# Mutating a minibinder against siroheme decarboxylase

The target is siroheme decarboxylase from *Thermodesulfobium*.

Target sequence: MSNEKKIKLTEVEEALLEKIQHNFPIVEKPFDELGAQLGISPEMTIELLKKLKSEGIIRLIGGVFDPRKLGFKGTLIGLKVDKNHIDRIVEKINECHGVSHNYLRDHEYNLWFTLIMPSKEEINAFIEELRKEDGVISLIELPAKRIFKIDVRFKIKD

Starting binder: SPYLRFVDLDINNPQFAVVESGDEILAIEVIRDEDGNLIVMIYEVDDDDDDFDFDFEFEVDDDGDTLEVEISQ

The predicted pose of the binder on its target:
């Protein structure tokens, strides 16, 4: 657990990270372009990005590309958690690299978080494990039902 | 009105708002995509009964920092 072996990346993974930090291609097929630059297929490029995301090495791909373009699945989870267990449940949730910031609310469902994972099966498995946790009274899943795109460069009235 | 709500979201910080409207629970998240557009996601409980349809109106404030959401039925 000491300082020198916290994260071990392959040479290709390191090269991929450097390219997406500095020179992410702004083209129609960015994964084809990244793969070509790295000498790997677009499919392998996507697999490596999914791996890096799932391992928590890439926490936010915002501003460069939407994680859903990599095939990740996302949902919103609301929990009703017993007051005596909130801190422990928050700690458990934060152990999962697919969890974004959780959000406490003054509401019956008092703990909320977004869960983004490589597959629906992994989401479902995490949900079922969480339902069994002591202190979790109820869990709801809220899929995204409507998505709006707003072009902020042009204000639209009416 | 029981179904007229106003919610402000800070565009510069990832966040979402949870809103109750009647019998429904909604969550609204705003993110910015790679082209600079706002993507607003409406999360709702998956329910076969759609008697409670909501309309949404969006406005970005003059500074470009806040998404104002009006929720009505």
């Amino acid at each position: 657990m000491s300082n020198e072996k916290k994260i071990k990346l392959t040479e290709v993974e390191e090269a991929l990270l450097e390219k997406i930090q500095h020179n992410f291609p702004i083209v129609e097929k960015p994964f084809d372009e990244l793969g070509a630059q790295l000498g790997i297929s677009p499919e392998m490029t996507i697999e490596l990005l999914k791996k890096l995301k799932s391992e928590g090495i890439i926490r936010l791909i915002g501003g460069v590309f939407d994680p859903r373009k990599l095939g990740f699945k996302g949902t919103l989870i609301g929990l009703k958690v017993d007051k005596n267990h909130i801190d422990r449940i928050v700690e458990k949730i934060n152990e999962c690299h697919g969890v974004s910031h959780n959000y406490l609310r003054d509401h019956e469902y008092n703990l909320w978080f977004t869960l983004i994972m490589p597959s629906k099966e992994e989401i479902n498995a995490f949900i079922e494990e969480l339902r069994k946790e002591d202190g979790v009274i109820s869990l709801i899943e809220l899929p995204a039902k409507r998505i709006f795109k707003i072009d902020v460069r042009f204000k639209i009235k009416d | 009105s029981p179904y007229l709500r106003f919610v402000d979201l800070d565009i510069n910080n990832p966040q979402f708002a949870v809103v109750e409207s009647g019998d429904e629970i909604l969550a609204i998240e705003v993110i910015r995509d790679e082209d600079g557009n706002l993507i607003v996601m409406i999360y709702e409980v998956d329910d076969d009964d759609d008697d409670f349809d909501f309309d949404f109106e969006f406005e970005v404030d003059d500074d470009g920092d806040t998404l104002e959401v009006e929720i009505s039925q």

Every structure and outcome here is computed, with no binding measurements behind it.

## 1. Valine 40 to tyrosine

In the binder's fourth strand, Val40 makes a backbone hydrogen bond with target Phe148 and rests against target Ile150. Does tyrosine make the binder weaker?

Result: Yes, far weaker by prediction. No reliable binding arrangement emerges, perhaps because the ring is too bulky to let the strands pair.

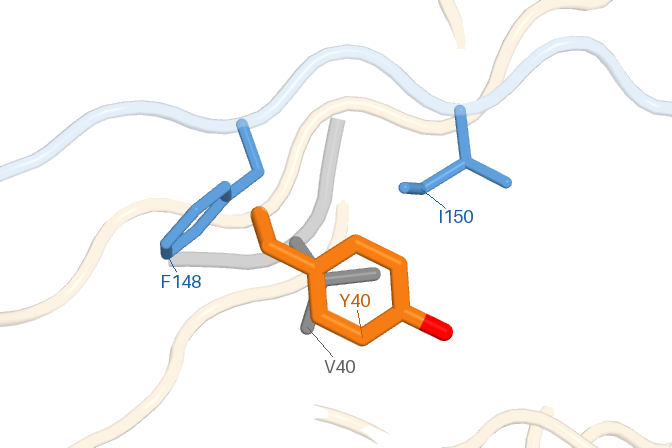
Valine 40 to tyrosine near target Phe148 and Ile150, with the old side chain gray, the new one orange and target residues blue. Only one of the repeated predictions is pictured each time, with dashes for its possible hydrogen bonds; the text counts only contacts that most of the models share.

## 2. Glutamate 20 to aspartate

Binder Glu20, in strand two, touches and hydrogen-bonds to target His107. Is aspartate affinity-enhancing, affinity-reducing or neutral?

Result: Roughly neutral in the prediction, so the starting design remains the current lead. Both interactions survive, suggesting that the shorter acid still reaches.

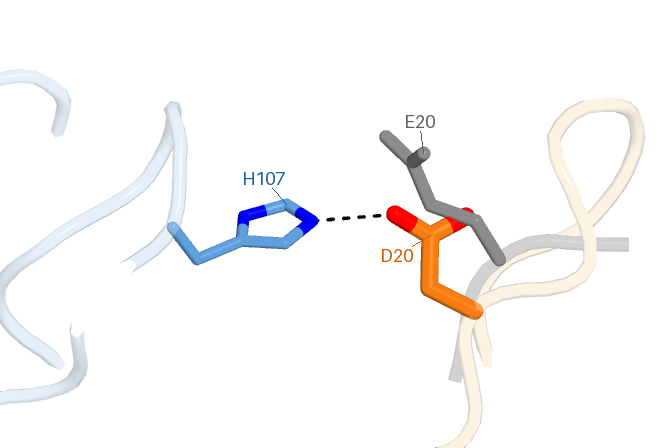
Glutamate 20 to aspartate beside target His107.

## 3. Isoleucine 25 to proline, arginine 32 to glutamine, glutamate 34 to proline

In binder strand three, Ile25 touches target Trp112 and Arg32 has no stable partner. Binder loop residue Glu34 forms a salt bridge with target Lys69. Which binds more strongly, variant or current lead?

Result: The current lead is predicted stronger. The variant cannot be placed with confidence. Proline may disrupt the strand, though the mutations' effects cannot be separated.

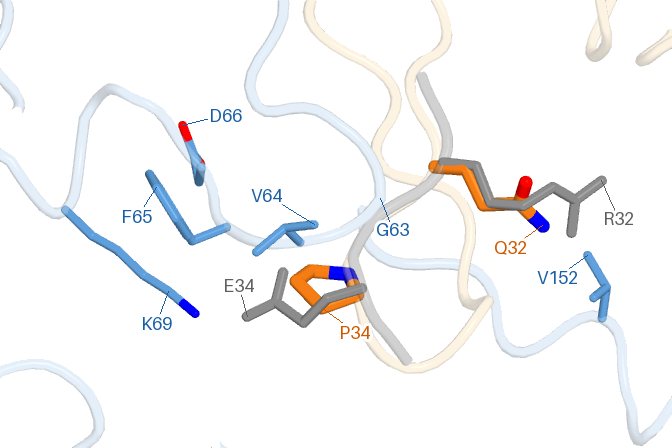
Glutamate 34 to proline and arginine 32 to glutamine, overlaid on the earlier pose near target Val64, Lys69 and Val152.

## 4. Glutamate 34 to isoleucine, leucine 38 to isoleucine, aspartate 61 to phenylalanine

Binder Glu34 pairs with target Lys69. Binder Leu38, in strand four, bonds to target Ile150's backbone and touches target Val152, while binder Asp61, in a loop, has no lasting contact. Do these mutations weaken or strengthen binding?

Result: Neither; predicted binding is about steady, and they are not kept. The binder shifts and loses the salt bridge, while its Ile38 adds packing against target Ile150. Gains and losses may cancel.

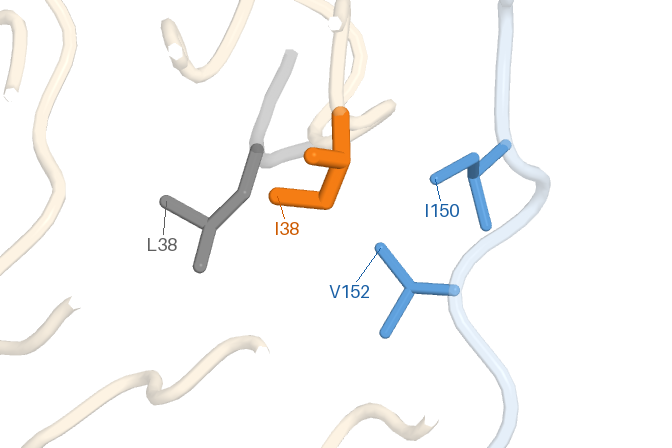
Leucine 38 to isoleucine beside target Ile150 and Val152.

## 5. Valine 18 to lysine, glutamate 34 to aspartate, valine 45 to alanine

Binder Val18, in strand two, contacts target Arg105 and Trp112. In the binder's loops, Glu34 meets target Lys69 and Val45 meets target Leu142. What happens to binding when all three change?

Result: Predicted binding decreases. The variant's position is uncertain; one possible cause is repulsion between the new lysine and target Arg105.

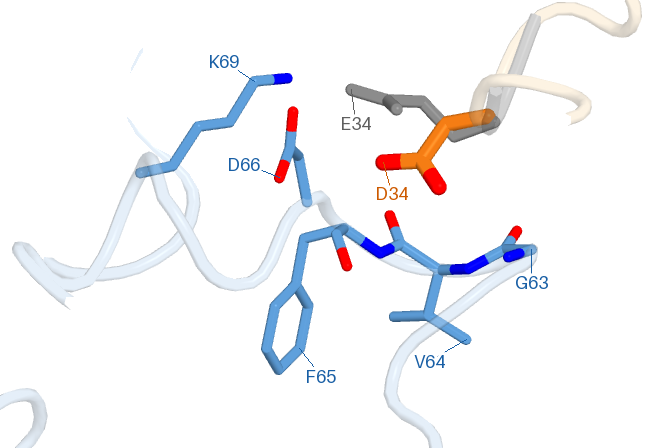
Glutamate 34 to aspartate, overlaid on the earlier pose near target Asp66 and Lys69.

## 6. Isoleucine 25 to valine, glutamate 29 to tryptophan, aspartate 46 to asparagine

In binder strand three, Ile25 meets target Trp112 and Glu29 grazes target Thr114. Binder loop residue Asp46 touches target Pro143 and forms a salt bridge with target Lys145. Is this variant weaker?

Result: Yes, it is predicted to be much weaker. No dependable complex emerges. Tryptophan's bulk or the loss of aspartate's charge could be responsible.

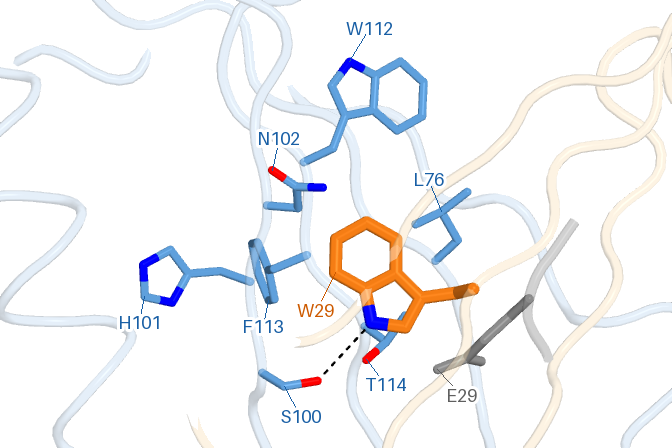
Glutamate 29 to tryptophan near target Leu76, His101, Trp112 and Thr114.

## 7. Valine 40 to leucine

Binder Val40 lies along target Phe148 and Ile150. Does leucine enhance affinity, reduce it or leave it alone?

Result: It reduces predicted affinity, again without a trustworthy pose. Like tyrosine, leucine is larger than valine and lacks its branching next to the backbone, so hydrophobicity alone seems insufficient.

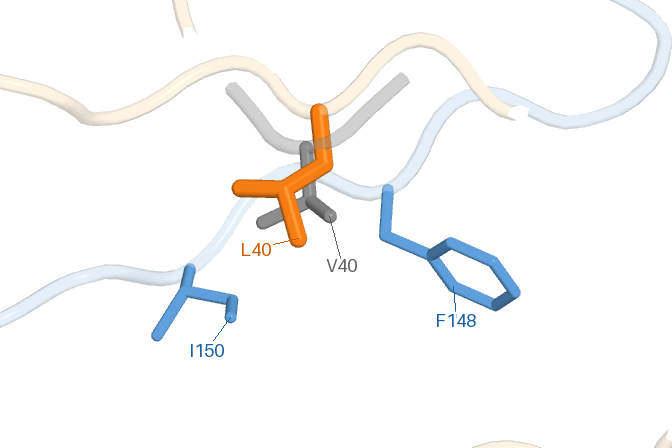
Valine 40 to leucine, overlaid on the earlier pose beside target Phe148 and Ile150.

## 8. Valine 45 to serine

Binder Val45, in the loop after strand four, leans on target Leu142. Which binds more strongly, the serine variant or the current lead?

Result: The variant is predicted stronger and becomes the current lead. Its Ser45 only brushes target Leu142, Pro143 and Lys145. Binder Ile25 now reaches target Leu142 and binder Glu29 hydrogen-bonds to target Tyr103, although binder Glu20 leaves target His107. A small polar residue may let the neighboring strands settle better.

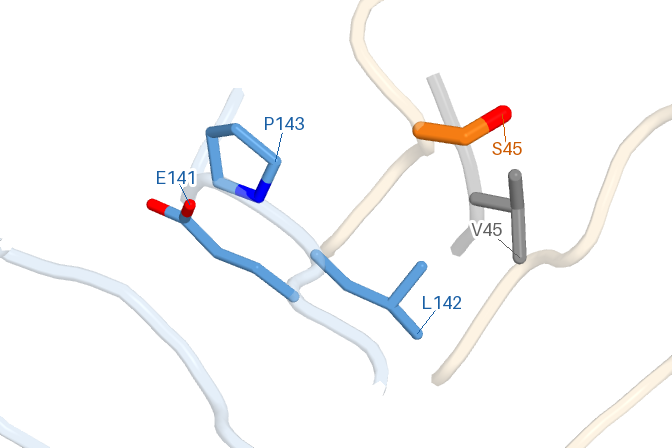
Valine 45 to serine beside target Glu141, Leu142 and Pro143.

## 9. Phenylalanine 16 to leucine, glutamate 34 to phenylalanine

In the current lead, Phe16 on strand two touches target Tyr103, Arg105 and Trp112, and binder Glu34 touches target Ile61. Does this pair of mutations weaken or strengthen binding?

Result: It greatly strengthens predicted binding, and both are carried forward. Binder Leu16 nestles among target Leu76, Tyr103 and Trp112, with a backbone hydrogen bond to target Arg105. Binder Phe34 meets target Val64. Better hydrophobic fit at either site could explain the gain.

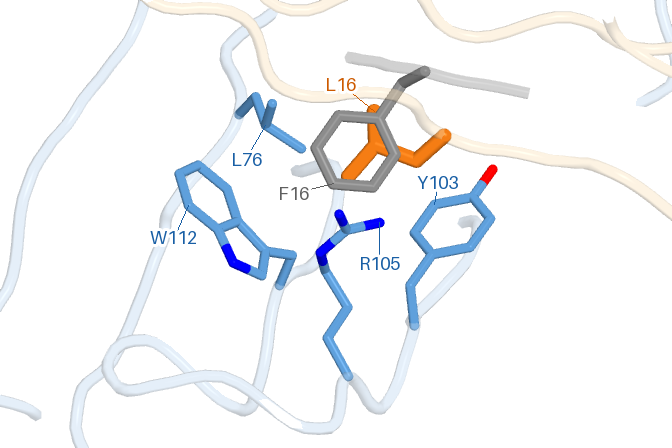
Phenylalanine 16 to leucine among target Leu76, Tyr103, Arg105 and Trp112.

## 10. Arginine 32 to asparagine, tyrosine 43 to glutamine

Binder Arg32 skims target Gly62 and Val152. Binder Tyr43, in strand four, covers target Thr75, Leu76 and Leu142 through Ala144. What happens to binding?

Result: Modelled binding decreases. Binder Gln43 misses target Thr75 and Pro143, and binder Asn32 has no stable partner. Glutamine probably fills this largely nonpolar patch less well than a ring.

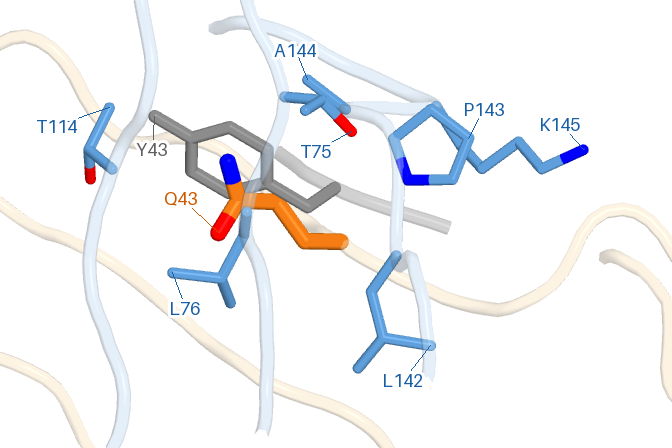
Tyrosine 43 to glutamine near target Thr75, Leu76, Leu142 and Pro143.

## 11. Leucine 16 to phenylalanine, glutamate 29 to glutamine

Binder Leu16 sits against target Leu76, Tyr103 and Trp112, while binder Glu29 touches and hydrogen-bonds to that same tyrosine. Do these mutations make a weaker binder?

Result: Yes, far weaker by prediction. Binder Phe16 keeps leucine's partners, and Gln29 keeps the hydrogen bond but loses the packing. Although a few other contacts change, this does not fully explain so large a drop.

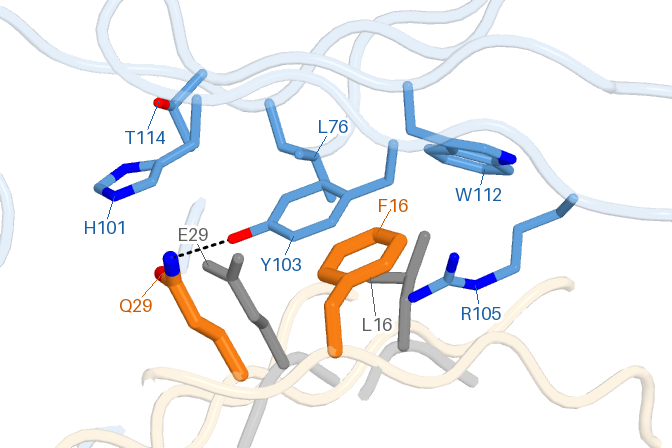
Leucine 16 to phenylalanine and glutamate 29 to glutamine near target Leu76, Tyr103 and Trp112.

## 12. Aspartate 33 to tyrosine, aspartate 62 to tyrosine

Binder Asp33, in strand three, lies against target Gly62 and Gly63; binder loop residue Asp62 grazes target Val152. Are two tyrosines enhancing, reducing or neutral for affinity?

Result: They sharply reduce computed affinity. Binder Tyr33 spreads across target Gly62 through Asp66, and binder Tyr62 reaches target Ile150. However, hydrogen bonds to target Val152 and Arg146 disappear, so the rings may displace better interactions.

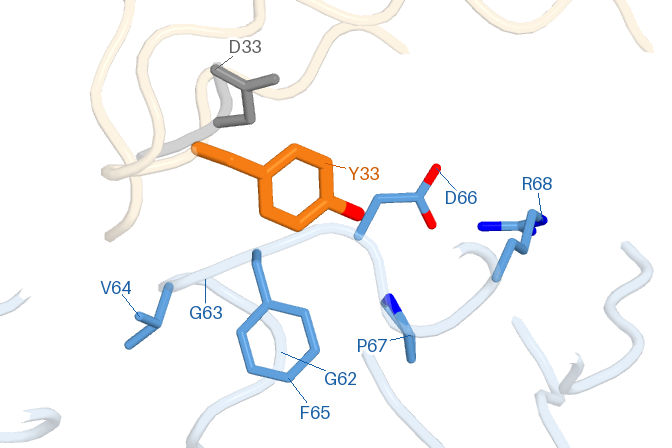
Aspartate 33 to tyrosine near target Gly62 through Arg68, with the old binder overlaid on the new pose.

## 13. Leucine 26 to tryptophan, phenylalanine 56 to valine

Binder Leu26, in strand three, hardly reaches target Leu142. Binder Phe56, in strand five, presses on target Arg146 and Phe148. Which binds more strongly, variant or current lead?

Result: The current lead, by a wide predicted margin. Binder Val56 loses target Arg146, while binder Trp26 remains peripheral. Either the missing ring or the added bulk may be costly.

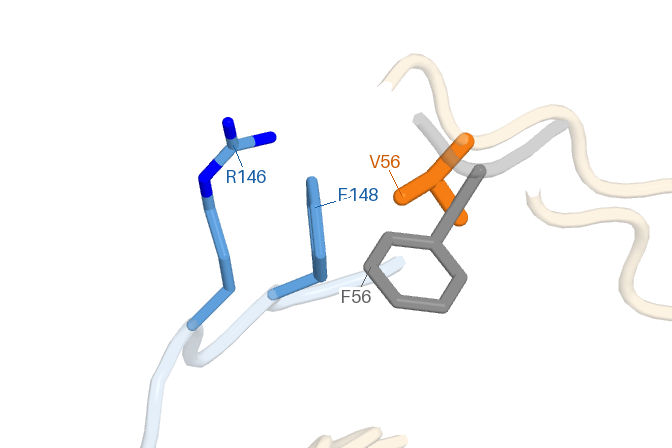
Phenylalanine 56 to valine beside target Arg146 and Phe148.

## 14. Glutamine 15 to aspartate, alanine 27 to glycine, glutamate 44 to serine

Binder Gln15, in strand two, brushes target Tyr103, and binder Ala27, in strand three, brushes target Leu76 and Leu142. Binder Glu44, ending strand four, bonds to target Pro143's backbone and touches target Lys145. Does this variant weaken or strengthen binding?

Result: It strengthens predicted binding and becomes the current lead. The mutated residues keep their contacts, so the cause is unclear. Glycine may allow a closer approach, since binder Glu29 and Tyr43 now both touch target Thr114.

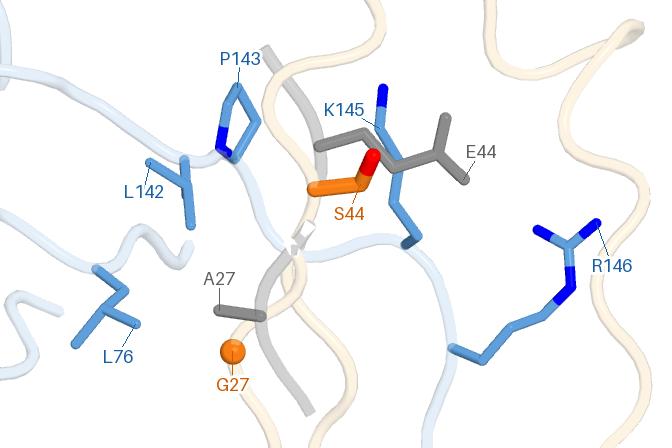
Glutamate 44 to serine and alanine 27 to glycine near target Leu76, Leu142, Pro143 and Lys145.

## 15. Isoleucine 42 to tryptophan

Binder Ile42, in strand four, makes backbone hydrogen bonds with target Lys145 and Arg146, and its side chain meets target Arg146 and Phe148. What happens to binding with tryptophan?

Result: Predicted binding falls steeply. Tryptophan keeps the same partners, but binder Ile39 loses target Ile147. The large ring may strain the pairing, though the contacts explain little.

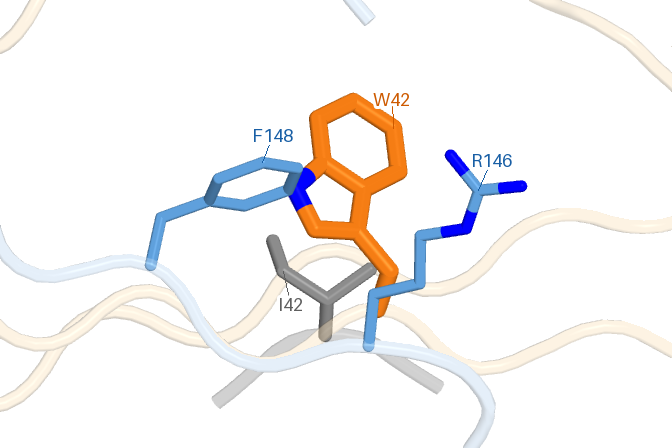
Isoleucine 42 to tryptophan beside target Arg146 and Phe148.

## 16. Valine 40 to tryptophan

Binder Val40 now holds only its backbone hydrogen bond with target Phe148. Does tryptophan make the binder weaker?

Result: Yes, it is modelled as much weaker, with no convincing placement. As with tyrosine and leucine, a larger side chain apparently does not fit.

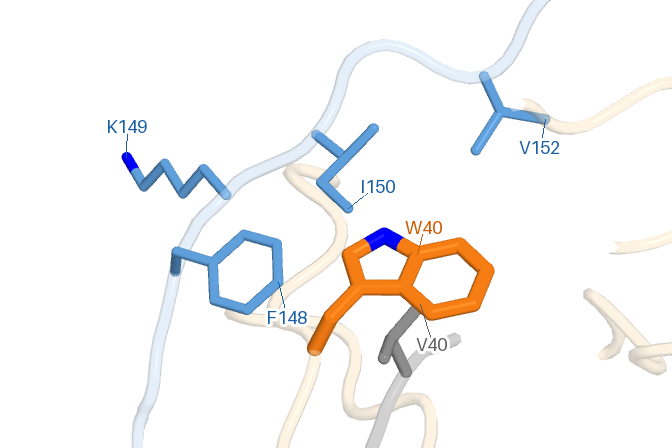
Valine 40 to tryptophan near target Phe148, Lys149, Ile150 and Val152.

## 17. Aspartate 35 to glutamate, glycine 36 to aspartate, aspartate 49 to threonine

In the binder's loops, Asp35 skims target Gln21 and His22, while Asp49 forms a salt bridge with target Lys145. Binder Gly36, opening strand four, grazes target Val152. Is this variant affinity-enhancing, affinity-reducing or neutral?

Result: About neutral by prediction, so the current lead stays. Binder Glu35 and Thr49 make no lasting contact, and Asp36 remains marginal. The lost salt bridge probably contributes little.

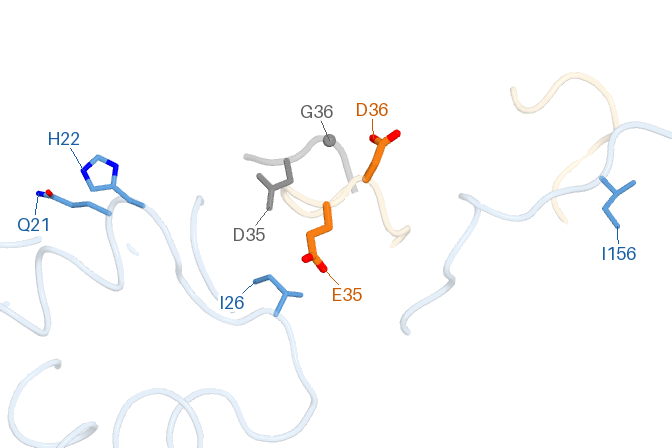
Aspartate 35 to glutamate and glycine 36 to aspartate near target Gln21 and His22.

## What this target wants from a binder

The best design is variant 14, predicted to bind far better than the start. It carries Asp15, Leu16, Gly27, Phe34, Ser44 and Ser45.

Final binder: SPYLRFVDLDINNPDLAVVESGDEILGIEVIRDFDGNLIVMIYSSDDDDDDFDFDFEFEVDDDGDTLEVEISQ

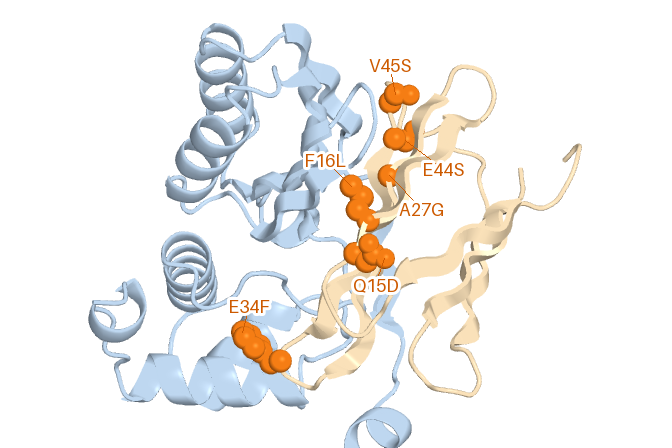
The final complex, with the target pale blue, the binder pale orange and side chains that differ from the start as orange spheres.

The predictions favor a binder strand, residues 38 to 44, whose backbone pairs with target Pro143 through Ile150. Along it, they prefer compact, branched Val40 and Ile42, and appear to favor aromatic Tyr43 against target Leu76 and Leu142. On the next strand, binder Phe56 and Phe58 cover target Phe148.

Small, polar serine is favored over valine at binder position 45. Other preferences are less certain because they come from combined mutations: binder Leu16 among target Leu76, Tyr103 and Trp112; binder Glu29 hydrogen-bonding to target Tyr103 and Thr114; and hydrophobic binder Phe34, which ends up against target Gln21 and Ile58.

The predictions argue most clearly against larger side chains at binder position 40 and tryptophan at 42, and more tentatively against removing the rings at 43 and 56 or putting proline in a strand. Added contacts seem to help little when the bulk that makes them disturbs existing interactions.